Q: The target is competence protein ComN, from Bacillaceae. Its sequence is: MKNNQHPYDRFYESLVPALVSKVEELEVLGYGKADADRLWAYLTKKKWKKPEVDVKLFQLVSDVLTVKPGEYMSFETIEAYRSPNWFAEVNEDELNELLRPNKNGK

The binder is a nanobody with this starting sequence: QWQLVESGGGLVQAGGSLRLSCTASGFDLAFYKVGWYRQTAGNEREWVAFISVSGSTDYADSVKGRFTISRDNAKNTVYLQMNSLKPEDTAVYYCAARYPFDYRDVHWGQGTPVTVSS

Computed backbone of the complex, before any changes:
Amino acid sequence: MKNNQHPYDRFYESLVPALVSKVEELEVLGYGKADADRLWAYLTKKKWKKPEVDVKLFQLVSDVLTVKPGEYMSFETIEAYRSPNWFAEVNEDELNELLRPNKNGK
Amino acid sequence: QWQLVESGGGLVQAGGSLRLSCTASGFDLAFYKVGWYRQTAGNEREWVAFISVSGSTDYADSVKGRFTISRDNAKNTVYLQMNSLKPEDTAVYYCAARYPFDYRDVHWGQGTPVTVSS
């Protein structure tokens, strides 16, 4: 939740096309409700537990495109059990910030 | 230069439909999850609908089955199709965009008013 920072976050925008492409592949293969947000969570929490200092973008693209459907789906099953509505999961402080868009300075 | 602009609001009779648009300029919605929120006088904003970067959706129970959120990244726009409108749907509607992992980088629109007459 609050500690969602990952060393590879700086590559996020560069990786979005690969994430979306992988989600489309998983859907075509019949693995159901794959999602780029959930795939990113899987990568940062499980695949990239030990990030490297001098990683290259092509390595990360390869990691995304080679995600094994079974490993991703196992992660999704565990996360759905623990937090069935993880889409909407924000803490109350974060939600209150989202609910005040007309405040200057924030 | 960053802006989210809502449009498509207005006055409609109960049972009618409206389509709201949320268009970004100065940044690319393709990287953002987008939500619609609404606010009535004297109340805090309530979440209405959500669409992820890859197109997954979710809805508040009060609108499920009546509202549909969609995105068109080529037009840098997210839509909210609102059908079977009720007087209770009267509110100012706002869109917001943020990264999936970083809630601090939130872009808000200025809102578009929707009035549903009985």
């Amino acid at each position: 939740m609050k500690n969602n920072q990952h060393p590879y976050d700086r590559f996020y925008e560069s990786l979005v096309p690969a994430l979306v492409s992988k989600v489309e592949e998983l859907e075509v293969l019949g693995y159901g409700k794959a999602d780029a947000d959930r795939l990113w969570a899987y990568l940062t929490k499980k695949k990239w537990k030990k990030p490297e200092v001098d990683v290259k973008l092509f390595q990360l693209v390869s990691d995304v495109l080679t995600v094994k459907p079974g490993e991703y789906m196992s992660f999704e099953t565990i996360e759905a059990y623990r937090s069935p509505n993880w889409f909407a999961e924000v803490n109350e402080d974060e939600l209150n910030e989202l609910l005040r868009p007309n405040k200057n300075g924030k | 230069q960053w802006q989210l602009v809502e449009s498509g609001g207005g006055l409609v009779q109960a049972g009618g439909s409206l389509r709201l648009s949320c268009t970004a300029s100065g940044f690319d919605l393709a990287f953002y999850k987008v939500g619609w929120y609404r606010q009535t006088a004297g109340n805090e904003r309530e979440w209405v609908a959500f669409i992820s970067v890859s197109g997954s959706t979710d809805y508040a129970d009060s609108v499920k089955g009546r509202f549909t959120i969609s995105r068109d990244n080529a037009k840098n726009t997210v839509y909210l199709q609102m059908n079977s409108l009720k007087p209770e749907d009267t509110a100012v509607y706002y869109c917001a965009a943020r990264y999936p992992f970083d809630y601090r980088d939130v872009h808000w629109g200025q809102g578009t008013p929707v009035t549903v007459s009985s």

Where does it sit?

A: On a mostly helical site, where target Tyr12, Val16, Trp40, Leu98 and Leu99 offer nonpolar surface among the acidic Asp9, Glu13, Asp35 and Asp37. Numbering runs sequentially along each chain, not by an antibody scheme. The structures, and every verdict on whether binding rises, falls or holds, are computed rather than measured.

Q: What does Ser54→Tyr do in the binder's CDR2 loop?

A: Ser54 hydrogen-bonds to target Asp35 and the backbone of Ala36. The predicted effect is negative, so the start remains the running best. The mutant cannot be placed reliably, but a large ring probably cannot reproduce serine's short-range bonds.

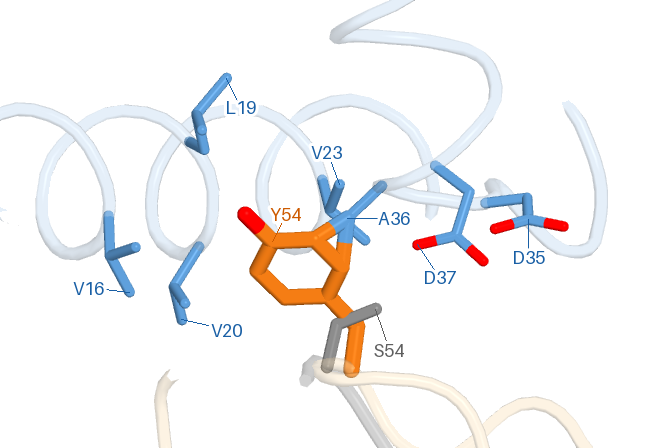
Ser54→Tyr is shown with the old side chain gray, the new one orange, and target residues, including Asp35 and Ala36, blue. Here and below, any dashes link polar atoms that lie close in one sampled model; some don't hold up in repeat predictions, and the text doesn't count them.

Q: And Phe50→Asn, in the same loop?

A: Phe50 only grazes target Asp37. This mutant is more likely to bind, by the model, and becomes the running best. Asn50 just brushes target Glu89, and the binder shifts, its Tyr37 leaving target Leu99 and its Arg45 leaving target Pro101. The contacts don't explain the gain, though a small polar group may suit these acidic surroundings.

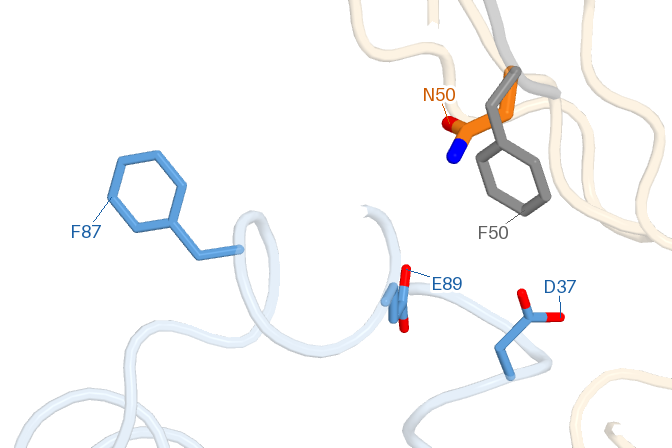
Phe50→Asn is shown with target Asp37, Phe87 and Glu89.

Q: What about Phe31→Tyr with Ser56→Thr?

A: In CDR1, Phe31 lies against target Glu13 and Val16, its backbone hydrogen-bonded to target Tyr12. CDR2's Ser56 rests on target Asp35. The predicted effect is neutral, and neither replacement is kept. Despite a shift, those contacts persist, and Thr56 adds a hydrogen bond to target Ala34's backbone. Both replacements seem conservative enough to do the same jobs.

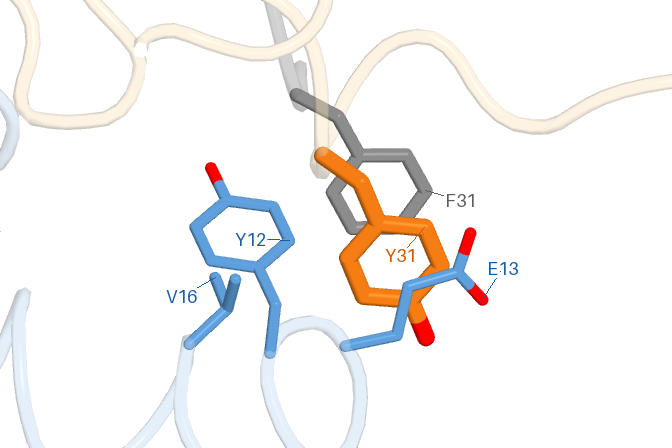
Phe31→Tyr is shown with target Tyr12, Glu13 and Val16.

Q: How does Ser54→Tyr fare with Asn50 in place?

A: Here Ser54 touches target Val23 while still bonding to Asp35 and Ala36. Again the predicted effect is negative, and serine stays. Tyr54 reaches target Val20 and Val23 but loses the hydrogen bonds, and binder Ser52 and Ser56 let go of target Asp35. The ring appears to pry the loop away.

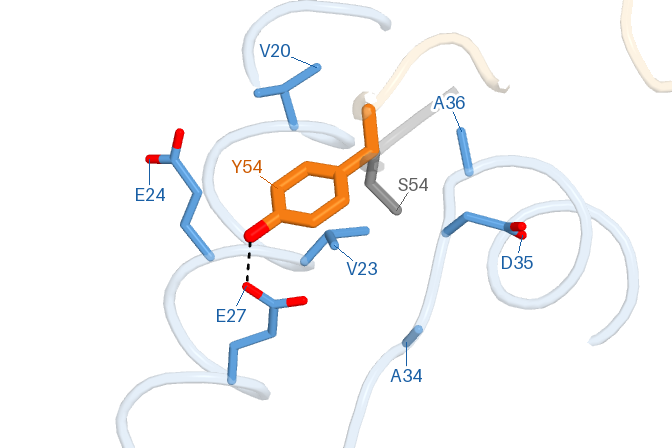
Ser54→Tyr is shown with target Val20, Val23, Asp35 and Ala36.

Q: What about Tyr103→Arg in CDR3?

A: Tyr103 has no lasting contact at this stage. Predicted binding is about unchanged, so the running best stands. Arg103 meets target Trp86 and forms a salt bridge with Glu89, while a shift brings binder Arg45 and Trp108 onto target Leu95. The cost of stripping water from the charges may cancel the bridge's benefit.

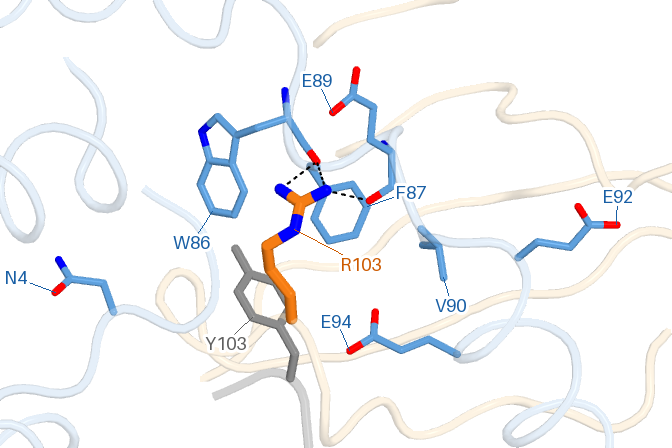
Tyr103→Arg is shown with target Trp86 and Glu89.

Q: And nearby Asp105→Asn?

A: Asp105 has no consistent partner on the target. The predicted effect is positive, and Asn105 joins Asn50 in the running best. It finds no partner either, so contacts offer no explanation. Removing a negative charge might ease repulsion from the acidic site.

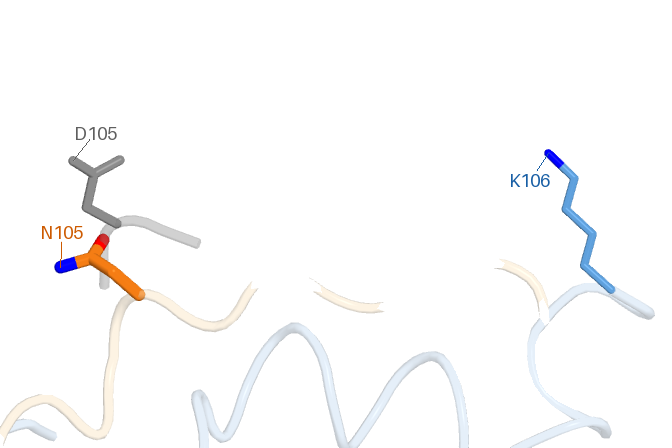
Asp105→Asn is shown with target Lys106.

Q: What happens with Phe101→Asn plus Arg104→Gly?

A: CDR3's Phe101 nestles against target Asp9, Tyr12 and Trp40, while Arg104 holds nothing steadily. By the model, this mutant is far less likely to bind, and it is dropped. Asn101 merely skims target Trp40, Ala41 and Thr44, and binder Ser52 and Ser54 lose their bonds to target Asp35. Losing the ring is a plausible cause, but Gly104 may contribute.

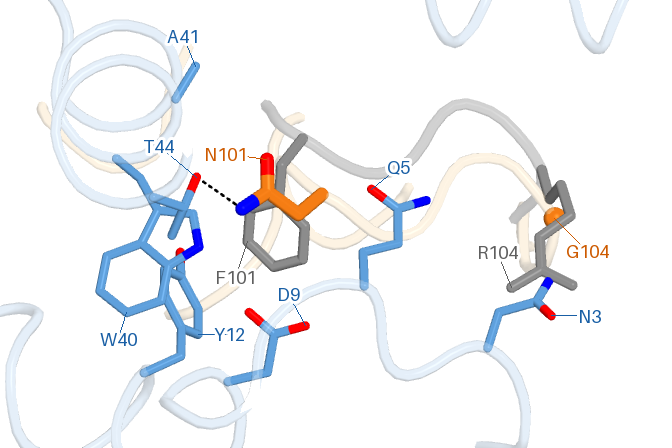
Phe101→Asn and Arg104→Gly are shown with target Asp9, Tyr12 and Trp40.

Q: And Ser56→Gly with Tyr99→His?

A: Ser56 touches target Asp35, and CDR3's Tyr99 leans on target Tyr12 and Glu13, hydrogen-bonding to the latter. The pair has a positive predicted effect, and both enter the running best. His99 keeps tyrosine's contacts, and Gly56's backbone bonds to target Asp35. As the binder resettles, its Tyr32 bonds to target Glu13, its Val53 meets target Val16 and its Tyr103 meets target Glu97, though its Phe31 loses the bond to target Tyr12. A more flexible loop and a smaller ring may allow a closer fit, but neither replacement can be credited alone.

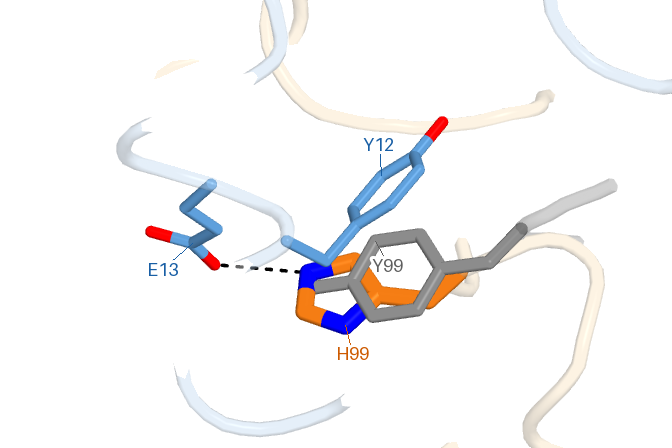
Tyr99→His is shown with target Tyr12 and Glu13.

Q: What about Val53→Ile with Asn105→Tyr?

A: Val53, in CDR2, touches target Val16, while Asn105 has no stable contact. The predicted effect is strongly negative, so neither is kept. No dependable arrangement emerges for the complex. Added bulk at either position could be responsible.

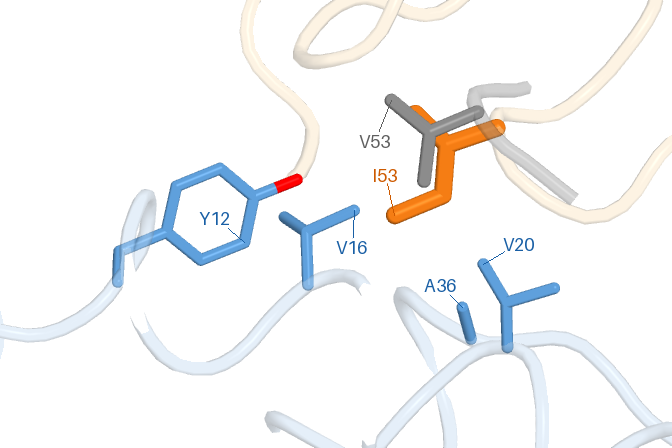
Val53→Ile is shown with target Tyr12, Val16 and Val20.

Q: What does Pro100→Tyr do?

A: Pro100, in CDR3, sits against target Tyr12 and Asp37. The model finds the mutant about as likely to bind, and proline stays. Tyr100 touches target Asp37 and Trp40, while binder Tyr37 leaves target Leu95. It looks like an even trade of contacts.

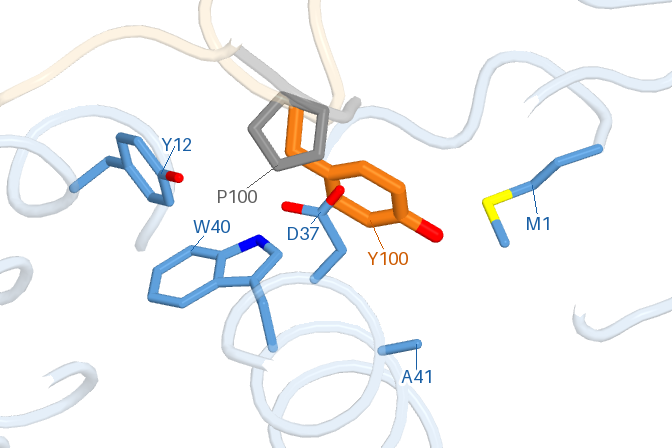
Pro100→Tyr is shown with target Tyr12, Asp37 and Trp40.

Q: And Phe101→Gln by itself?

A: Phe101 still lies against target Asp9, Tyr12 and Trp40. The predicted effect is large and negative, so phenylalanine remains. Gln101 retains only target Tyr12. The binder moves onto target Phe87, losing hydrogen bonds from its Tyr32 and Gly56 and its Trp47 contact with target Val90. This isolates position 101 and suggests that a polar amide cannot stand in for a ring among aromatic neighbours.

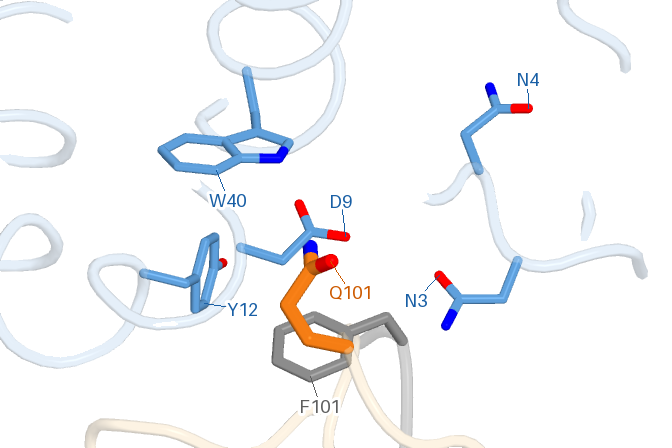
Phe101→Gln is shown with target Asp9, Tyr12 and Trp40.

Q: How about Val53→Phe?

A: Valine's partner is target Val16. The mutant is much less likely to bind, by the model, and is set aside. Its placement is too uncertain to read contacts from, but there may be little room for a ring beside that target helix.

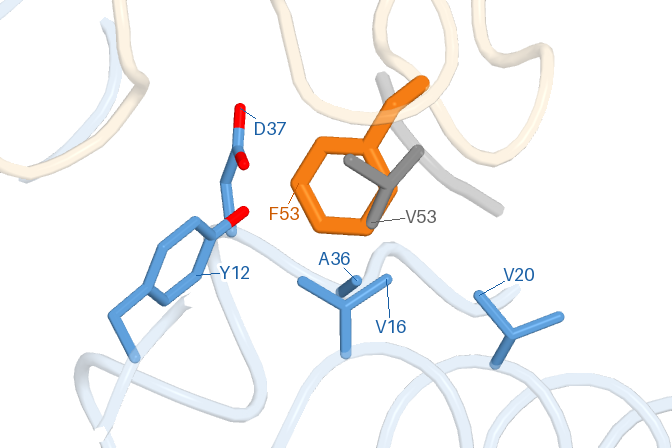
Val53→Phe is shown with target Val16, Val20 and Ala36.

Q: What about His99→Arg together with Tyr103→Arg?

A: His99 touches target Tyr12 and bonds to Glu13, and Tyr103 now lies along target Glu94, Glu97 and Leu98. A strongly negative predicted effect leaves the running best unchanged. Arg99 keeps only target Tyr12, Arg103 scarcely reaches target Lys2, and binder Tyr32 loses target Glu13. Arg103 was tolerated earlier, which casts suspicion on Arg99, but that was in a different background. Positive charge alone seems insufficient at this acidic site.

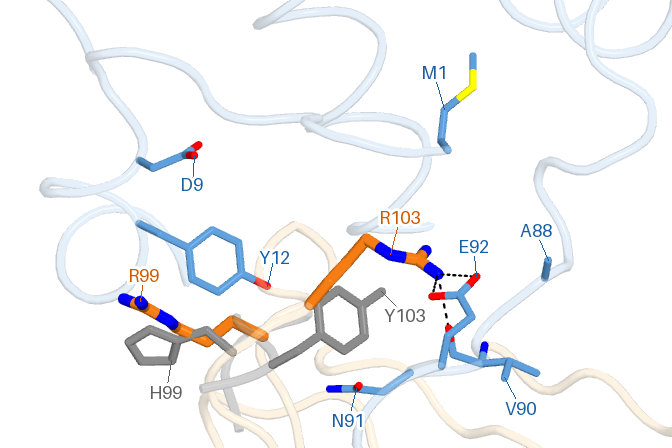
His99→Arg and Tyr103→Arg are shown with target Asp9, Tyr12 and Glu92.

Q: And Tyr103→Asn?

A: That removes the ring lying along target Glu94, Glu97 and Leu98. The predicted effect is neutral, and tyrosine is retained. Asn103 touches only target Leu98, so the ring's other contacts probably add little.

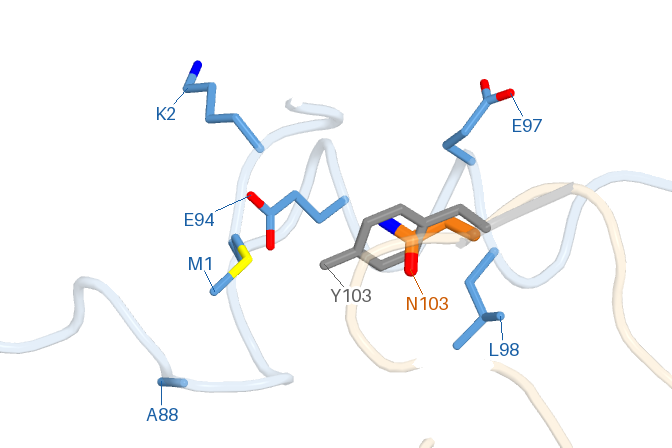
Tyr103→Asn is shown with target Glu94, Glu97 and Leu98.

Q: What happens with Ala30→Lys and Asn50→Phe?

A: CDR1's Ala30 grazes target Val16, and Asn50 lightly touches target Glu89 and Val90. Binding becomes far less likely, by the model, and both are discarded. There is no trustworthy structure to inspect. Restoring phenylalanine undoes an earlier gain, but the long lysine may also interfere.

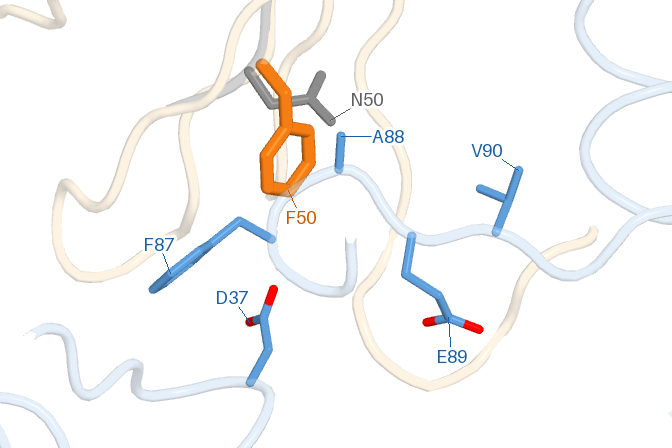
Asn50→Phe is shown with target Asp37, Glu89 and Val90.

Q: And Phe101→Met with Asn105→His?

A: Phe101 contacts target Asp9, Tyr12 and Trp40, while Asn105 has no regular partner. The predicted effect is strongly negative, and neither is carried forward. Met101 keeps the same neighbours and His105 stays unengaged, yet the binder shifts. Its Tyr32 loses target Glu13, its Tyr37 loses target Leu95, and its Lys33 loses a salt bridge to target Asp37. A rigid ring may seat the binder better than a flexible chain, although His105 could share the blame.

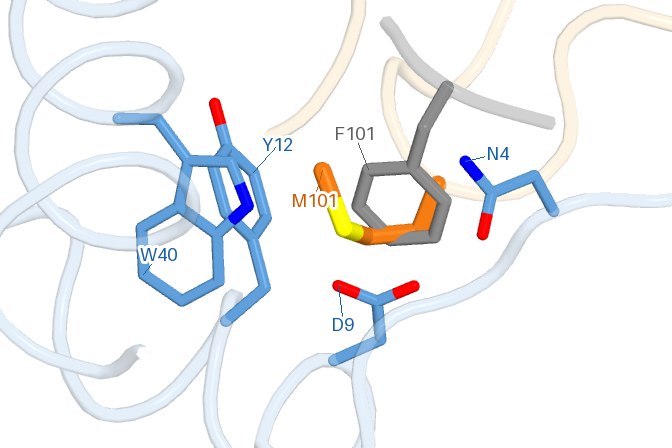
Phe101→Met is shown with target Asp9, Tyr12 and Trp40.

Q: Which design comes out best overall?

A: The one carrying Phe50→Asn, Ser56→Gly, Tyr99→His and Asp105→Asn. By the model, it is far more likely to bind than the start, and its interface is predicted with confidence. Its sequence is: QWQLVESGGGLVQAGGSLRLSCTASGFDLAFYKVGWYRQTAGNEREWVANISVSGGTDYADSVKGRFTISRDNAKNTVYLQMNSLKPEDTAVYYCAARHPFDYRNVHWGQGTPVTVSS

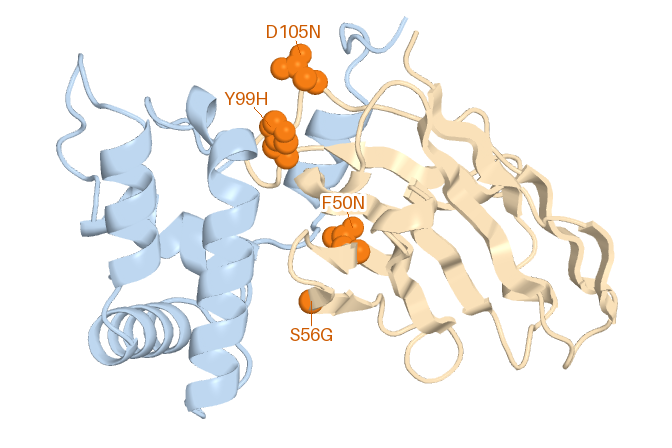
The whole complex is shown with the target pale blue, the binder pale orange, and side chains that differ from the start as orange spheres.

Q: So what does this target want from a binder?

A: The predictions favor phenylalanine at binder position 101, against target Tyr12 and Trp40, with binder His99 and Tyr32 hydrogen-bonding to target Glu13. They also favor a compact CDR2: Val53 against target Val16, and Ser52, Ser54 and Gly56 bonding to target Asp35. Binder Lys33 pairs with target Asp37 and Glu89, and framework Tyr37, Arg45 and Trp108 cover the target's leucines, though none of these was varied.

Neutral asparagine is preferred at binder positions 50 and 105, despite little direct contact, while 31, 100 and 103 tolerate some change. The predictions argue against bulky rings at 50, 53 and 54, against losing the ring at 101, and against placing arginines at both 99 and 103.